# What does a helical minibinder need against this actinomycete DUF1990 protein?

The target is a DUF1990 domain-containing protein from Actinomycetes, and the sequence may be just one domain of it. The binder is a 79-residue minibinder.

Target sequence: MSPDLAALTAVPFTYPEVGATRDGDLPAGVHVVRRRAVVGQGDDAFDRAVAAVFDWAPQRHAGLRVRASGPASEEGAVVLMTAGFPPVGLRIPCRVVWSLTTGPRRGYAYGTLPGHPESGEESFLVSRDGADVVFEMVAFSRLATRAARLGGPVSRVLQSIALTRYTGAVRRAARG

Starting binder sequence: DPTEERVILFFFLFPLFRPDNGDDEDEAAEVLDEFSSGNFVKAILQLLSLVLPPEEFSDFIREDGAELLEFLESSEDED

Folding the sequences together gives this model.
């Protein structure tokens, strides 16, 4: 683990509702996003979708550079994502809050760390609904700075594009 | 500022462009020409169609088309 990733293991989350995505008891007065898509059928598609989710494939497909301490299946794993390209890049540090690694529902959530432009938590979950393999995302967030408030509409469009790319990555993986 | 927002969006989208066929350089040049001419809405739409695979583009329009339209209308200069 590189020194800059190791530093992220000890810093506090930037929001008080750590783990709220696990039970769906989300805080009031925040921006909430929920997405659900069928990404495949059957056990092989489920296994491939789960593997892709834990290996950061959604974030890479969305165009983020990903440096992580390990797979997202490791609770407490740190991830530093970078949006844009050199010499200009927005750093997006997160740490895994919870992960579910067995059973018919598998996935994780990560929460924001100091330096992140937003404050909140996002979950990525693959589940079975009969033969269907379902990918679900739940996120809540607040803008971290006054300057981010002025860019709110742009941030929402960028988030929507990212969510579309996340789903595409999981669907591609499920299809094998 | 609507113009600034369009420029910021373009800046973050352009790095997602992945040329993978022989005409990709011409398409990129077309998008940059539209952007340089001040046709930011058209440039953004062209760029989205290039950076999103067709299935993902269809999904994006279905799920988020209204939000995109709202963003574009709040920013749009009439031609």
């Amino acid at each position: 683990m590189s020194p800059d990733l190791a530093a992220l293991t000890a810093v506090p989350f930037t929001y008080p509702e750590v783990g709220a995505t696990r039970d769906g008891d989300l805080p009031a007065g925040v921006h909430v996003v929920r997405r659900r898509a069928v990404v495949g059928q059957g056990d092989d598609a489920f296994d491939r979708a789960v593997a892709a989710v834990f290996d950061w494939a959604p974030q890479r497909h969305a165009g983020l550079r990903v440096r992580a301490s390990g797979p997202a299946s490791e609770e407490g794993a740190v991830v530093l994502m970078t949006a844009g390209f050199p010499p200009v890049g927005l750093r997006i540090p997160c740490r895994v809050v919870w992960s579910l690694t067995t059973g018919p529902r598998r996935g994780y959530a990560y929460g924001t760390l100091p330096g992140h432009p937003e404050s909140g938590e996002e979950s990525f979950l693959v589940s079975r609904d009969g033969a269907d393999v379902v990918f679900e995302m739940v996120a809540f967030s607040r803008l971290a700075t006054r300057a981010a408030r002025l860019g709110g509409p742009v941030s929402r469009v960028l988030q929507s594009i990212a969510l579309t790319r996340y789903t595409g990555a999981v669907r591609r993986a499920a299809r094998g | 500022d609507p113009t600034e927002e369009r420029v910021i969006l373009f800046f973050f989208l352009f790095p997602l462009f992945r040329p993978d066929n022989g005409d990709d350089e011409d398409e990129a040049a077309e998008v940059l020409d539209e952007f340089s001419s001040g046709n930011f809405v058209k440039a953004i739409l062209q760029l989205l169609s290039l950076v999103l695979p067709p299935e993902e583009f269809s999904d994006f329009i279905r799920e988020d088309g209204a939000e995109l339209l709202e963003f574009l209308e709040s920013s749009e200069d009439e031609d």

The target site has two characters. One is greasy: P153, V154, V157, L158 and I161 lie along a helix, with A62, G63, A83 and F85 nearby. The other is strongly basic, with R35, R156, R165, R171 and R175 around it.

The starting binder, our first baseline, matches both. Its helix 1 lays E5, I8, L9, F12, L13 and L16 against the greasy part. Its helix 4 brings acids (E55, E56, D59, D64) to the arginines, with F60 and F71 packing between them and the target helix. L48 and L52 fill in from helix 3 and the loop after it.

Everything below, structures and outcomes alike, is computed; nothing here has been measured at the bench.

## L16E and D59G

This candidate carries two mutations, L16E in helix 1 and D59G in helix 4, and it comes out far behind in the prediction. The baseline stays. In the baseline, L16 packs on the target's A62 and G63, while D59 forms a salt bridge with the target's R171. The model finds no reliable placement for the double mutant, so its new contacts can't be read. A likely reason is charge: one mutation puts an acid where a greasy side chain sat, and the other removes an acid facing an arginine. The pair can't tell us which matters more.

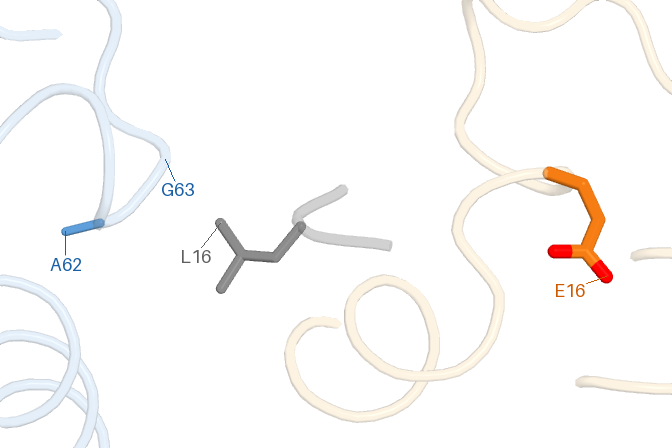
L16E laid onto the earlier design's pose, with the old side chain in gray, the new one in orange and target residues A62 and G63 in blue. These views use one predicted model apiece and draw its polar contacts as dashes; the description keeps to bonds found in a majority of the models.

## F60I

F60I, a single mutation in helix 4, sharply underperforms the baseline in silico, so F60 stays. That phenylalanine packs on the target's S160, I161 and T164. Isoleucine is also greasy, but it is smaller and has no aromatic ring, and the binder no longer settles into a dependable pose. The inference is that this spot needs more than greasiness; size, the ring or both seem to count.

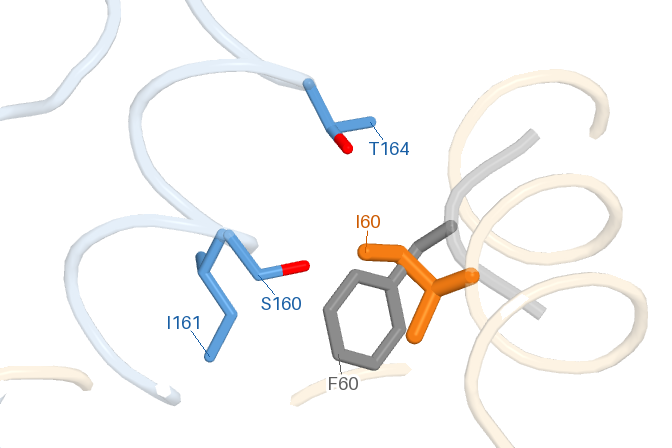
F60I beside target residues S160, I161 and T164.

## L16A and E67D

With L16A in helix 1 and E67D in helix 4, predicted affinity falls a long way, and the baseline is unchanged. L16 covers A62 and G63 on the target; E67 packs on R156 and hydrogen-bonds to S160. Both replacements are shorter versions of what they replace, so lost reach is a plausible cause. Again the predicted pose is too uncertain to show which contacts survive, and the two effects can't be separated.

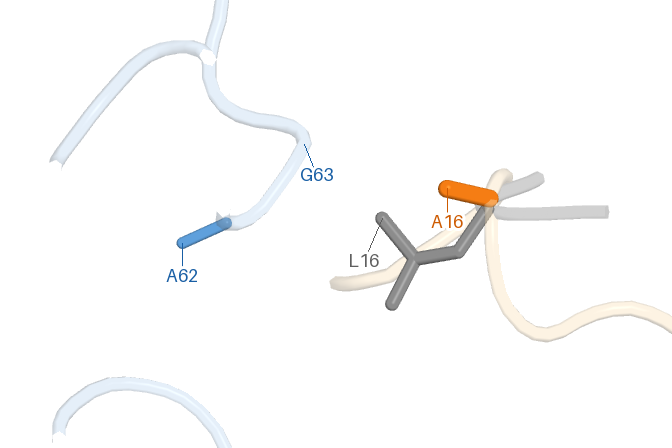
L16A beside target residues A62 and G63.

## F60Y

F60Y, on its own, comes out ahead in the prediction and becomes the new baseline. Y60 keeps the packing on the target's S160, I161 and T164. The binder's D64 loses its hydrogen bond to S160, yet the candidate still gains. Tyrosine keeps the aromatic ring and adds a polar hydroxyl, which probably suits a patch that mixes greasy I161 with polar S160 and T164.

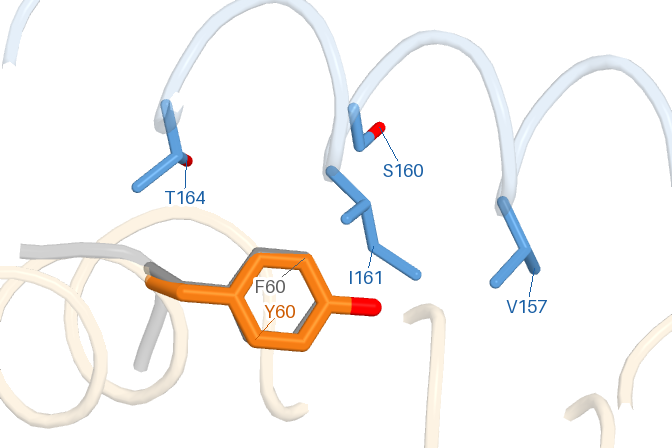
F60Y beside target residues V157, S160, I161 and T164.

## Y60M and F71W

Next come two helix 4 mutations, Y60M and F71W, and together they underperform the baseline in silico. Y60 and F71 are retained. M60 still packs on the target's I161 and T164 but lets go of S160. W71 keeps P153 and V157, trading V154 for R156. Further away, the binder's F11 loses F85, and F12 loses A83 and L90. Methionine is flexible and not aromatic, which may be part of the cost, though F71W could share the blame.

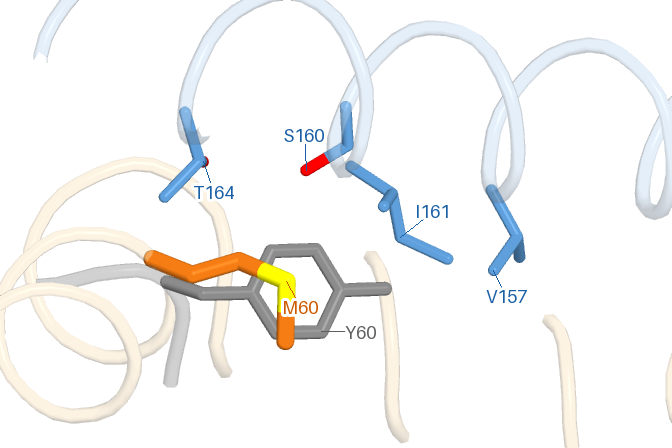
Y60M beside target residues V157, S160, I161 and T164.

## L52D

L52D, a single loop mutation, sends predicted affinity down steeply, and L52 stays in the baseline. L52 packs on the target's R165. On paper an acid beside an arginine sounds attractive, but the model has no trustworthy pose for this candidate. The inference is that L52's greasy bulk matters more here than an extra negative charge.

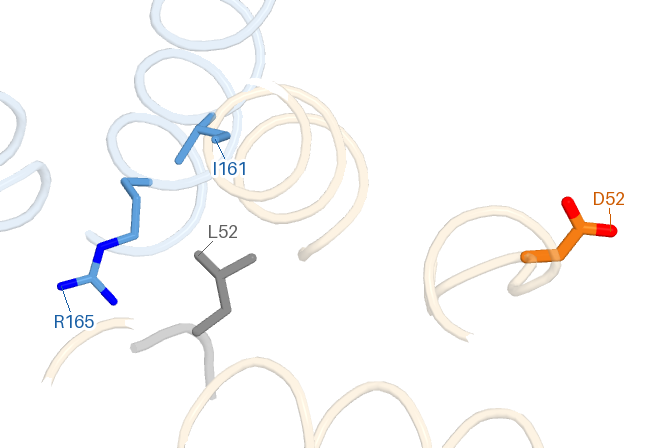
L52D laid onto the earlier design's pose, beside target residues I161 and R165.

## L13W and R18V

The pair L13W, in helix 1, and R18V, in the loop after it, lands far behind the baseline in the prediction, so neither is carried forward. L13 packs on the target's I161, whereas R18 has no lasting target contact at this stage. Tryptophan is much larger than leucine and may simply be too big for the space. With no clear pose to inspect, that remains a guess, and R18V may contribute.

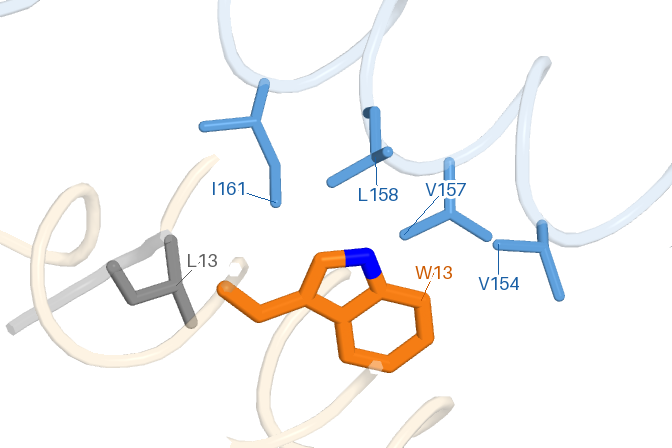
L13W beside target residues V154, V157, L158 and I161.

## E5N and L16I

E5N and L16I, both in helix 1, leave predicted affinity essentially level with the baseline, which is kept. N5 still packs on the target's V154, and I16 still covers A62 and G63. The one listed loss is E67's hydrogen bond to S160. Isoleucine matches leucine in size and greasiness, which fits a flat result.

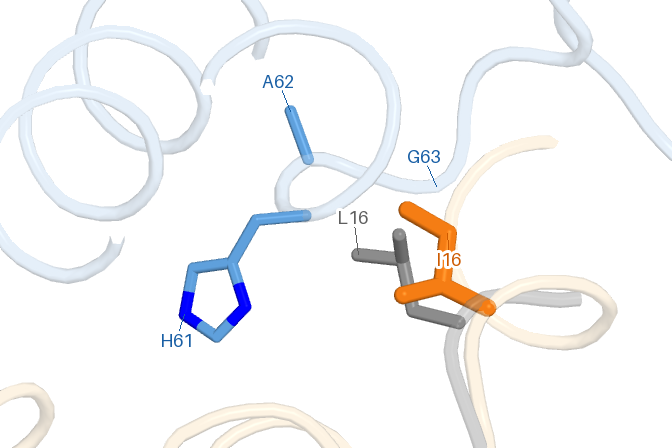
L16I beside target residues H61, A62 and G63.

## P15A and L16M

P15A and L16M, neighbors in helix 1, outperform the baseline in silico by a wide margin and are both carried forward. P15 packs on the target's F85; A15 touches G84 as well. M16 makes only light contact with A62 and G63, less than L16 did. Elsewhere, the binder's R18 picks up F85 while F11 loses it. These modest swaps don't account for so large a gain, and the pair doesn't show which mutation drives it.

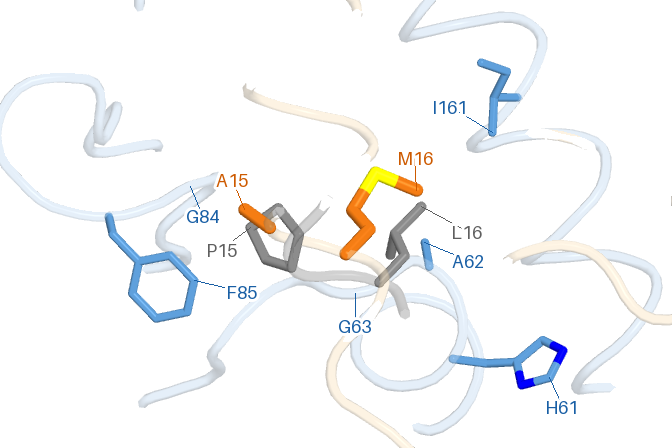
P15A and L16M beside target residues H61, A62, G63, G84, F85 and I161.

## I8T

I8T, a lone helix 1 mutation, falls far behind in the prediction, and I8 remains in the baseline. I8 only grazes the target's L150 and V154 at this point, so such a large drop is more than its contacts would suggest. Threonine is more polar than isoleucine, which may be unwelcome beside greasy residues. The candidate has no firm pose to test that idea.

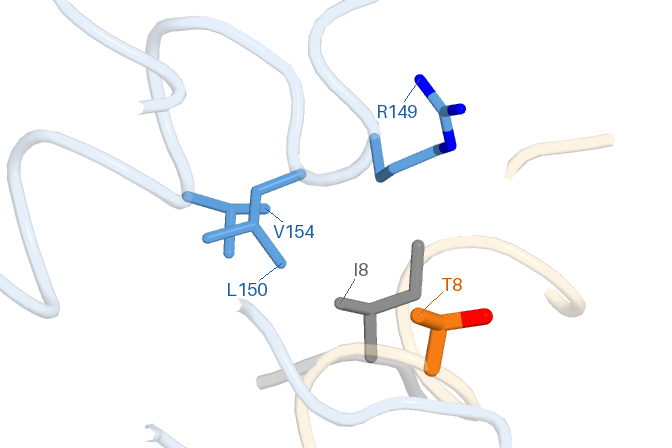
I8T laid onto the earlier design's pose, beside target residues R149, L150 and V154.

## L48P and E67Y

L48P in helix 3 and E67Y in helix 4 together cost a great deal of predicted affinity, and the baseline holds. L48 packs on the target's I161, and E67 on R156. Proline fits poorly within a helix, so L48P is a reasonable suspect. E67Y can't be judged separately, and the predicted complex is too unsure to help.

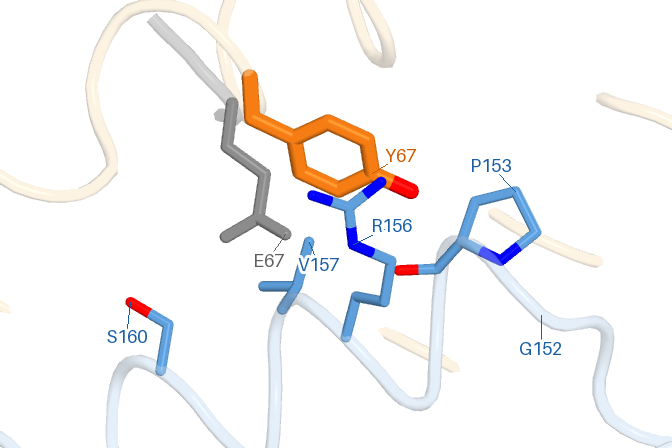
E67Y beside target residues G152, P153, R156, V157 and S160.

## V51I and E67L

V51I in helix 3 and E67L in helix 4 come out ahead in the prediction, and both enter the new baseline. I51 touches the target's R165 as lightly as V51 did. L67 keeps E67's packing on R156 and adds V157, a greasy partner that suits leucine. Y60 now hydrogen-bonds to S160 and E5 reaches P153, while E56 stops packing on H61. The clearer contact change is at position 67, but the pair doesn't prove that it earns the gain.

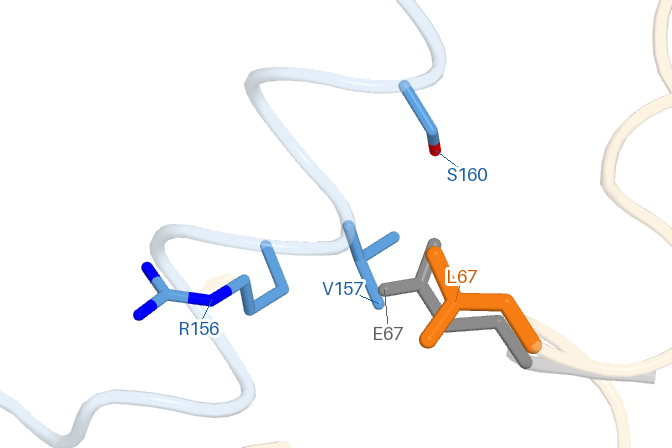
E67L beside target residues R156, V157 and S160.

## P19K and L52F

This candidate joins two loop mutations, P19K and L52F, and its predicted affinity falls below the baseline, which stays put. P19 has no steady target contact. K19's side chain hydrogen-bonds to the backbone of the target's R60 and packs on G63 and R65. F52 keeps R165 and adds I161 and T164. Despite these gains, L13 loses L158, M16 loses A83 and F17 loses A62. Placing a positive lysine beside R65 may also be unfavorable.

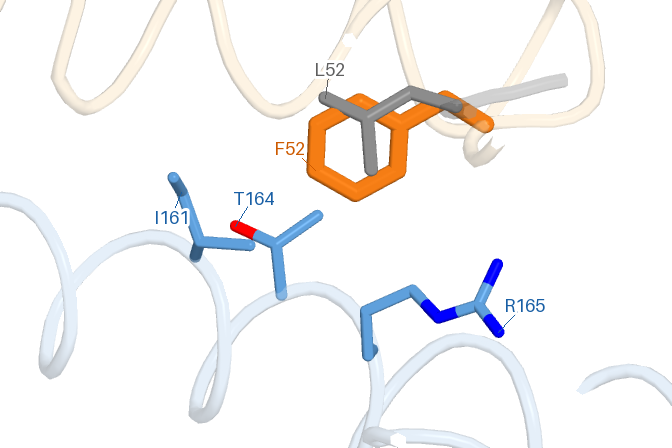
L52F beside target residues I161, T164 and R165.

## P19K and E63L

Here P19K returns with E63L in helix 4, and the candidate underperforms the baseline in silico. Neither mutation is kept. K19 again hydrogen-bonds to R60's backbone and packs on G63. E63 has a salt bridge with the target's R35, whereas L63 only brushes that arginine. Losing this charge pairing is a sensible partial explanation, even though the binder's D20 gains a salt bridge with R165.

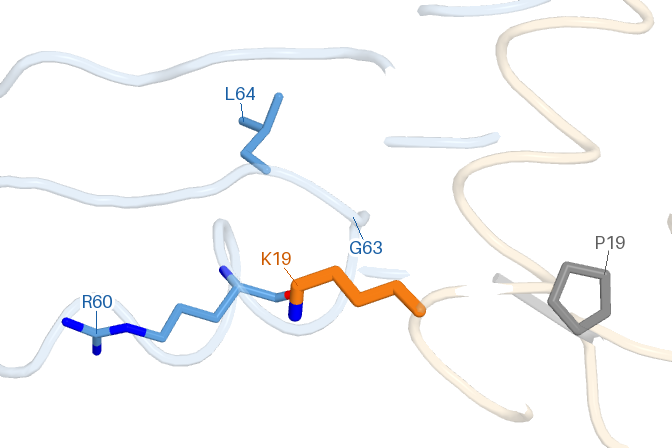
P19K, with the old binder laid onto the new pose, beside target residues R60, G63 and L64.

## I8V and F17M

I8V and F17M, both in helix 1, come out behind the baseline in the prediction, so I8 and F17 remain. V8 still grazes V154 but no longer L150. The larger change is at 17: F17 packs on the target's A62, G63 and R165, and M17 has no steady contact. The loss of that aromatic side chain probably hurts, although F11 and F12 gain contacts around G84 and F85.

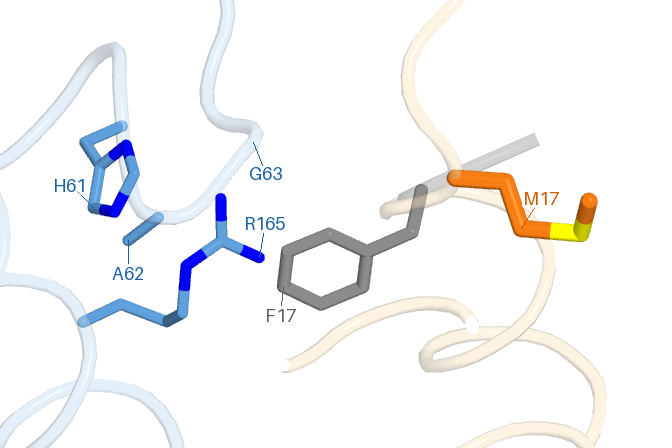
F17M beside target residues H61, A62, G63 and R165.

## The overall best

The best candidate is the baseline carrying P15A, L16M, V51I, F60Y and E67L. It is predicted to bind far better than the starting design, and its modelled interface is confident.

Final binder sequence: DPTEERVILFFFLFAMFRPDNGDDEDEAAEVLDEFSSGNFVKAILQLLSLILPPEEFSDYIREDGALLLEFLESSEDED

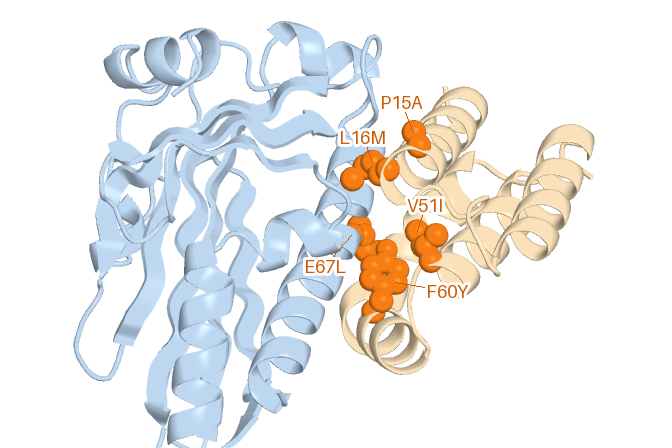
The whole final complex, with the target in pale blue, the binder in pale orange and the side chains that differ from the start as orange spheres.

## What this target wants from a binder

The predictions favor a greasy helix 1. L9 and L13 pack along V154, V157, L158 and I161, while F17 covers A62, G63 and R165. Position 8 favors isoleucine: threonine alone does badly, and valine falls behind in a pair. Position 16 tolerates leucine or isoleucine and does best with methionine beside A15. Glutamate and alanine there both appear in poor pairs.

On helix 4, position 60 wants an aromatic side chain, preferably tyrosine, against S160, I161 and T164. Isoleucine fails there alone, and methionine falls behind in a pair. F71 anchors P153, V154 and V157. Position 67 seems to welcome leucine over R156 and V157, though that gain is shared with V51I.

Acids should face the arginines: E55 toward R175, E56 toward R165, D59 toward R171, and E63 and D64 toward R35. The trials that remove D59 or E63 both lose ground, but each includes another mutation.

What to avoid, as far as the predictions go, is an acid in place of L52. Be wary too of proline at 48, tryptophan at 13 and lysine at 19, all of which appear only in losing pairs. New contacts alone are a weak guide: K19 makes several, and both candidates carrying it still fall behind.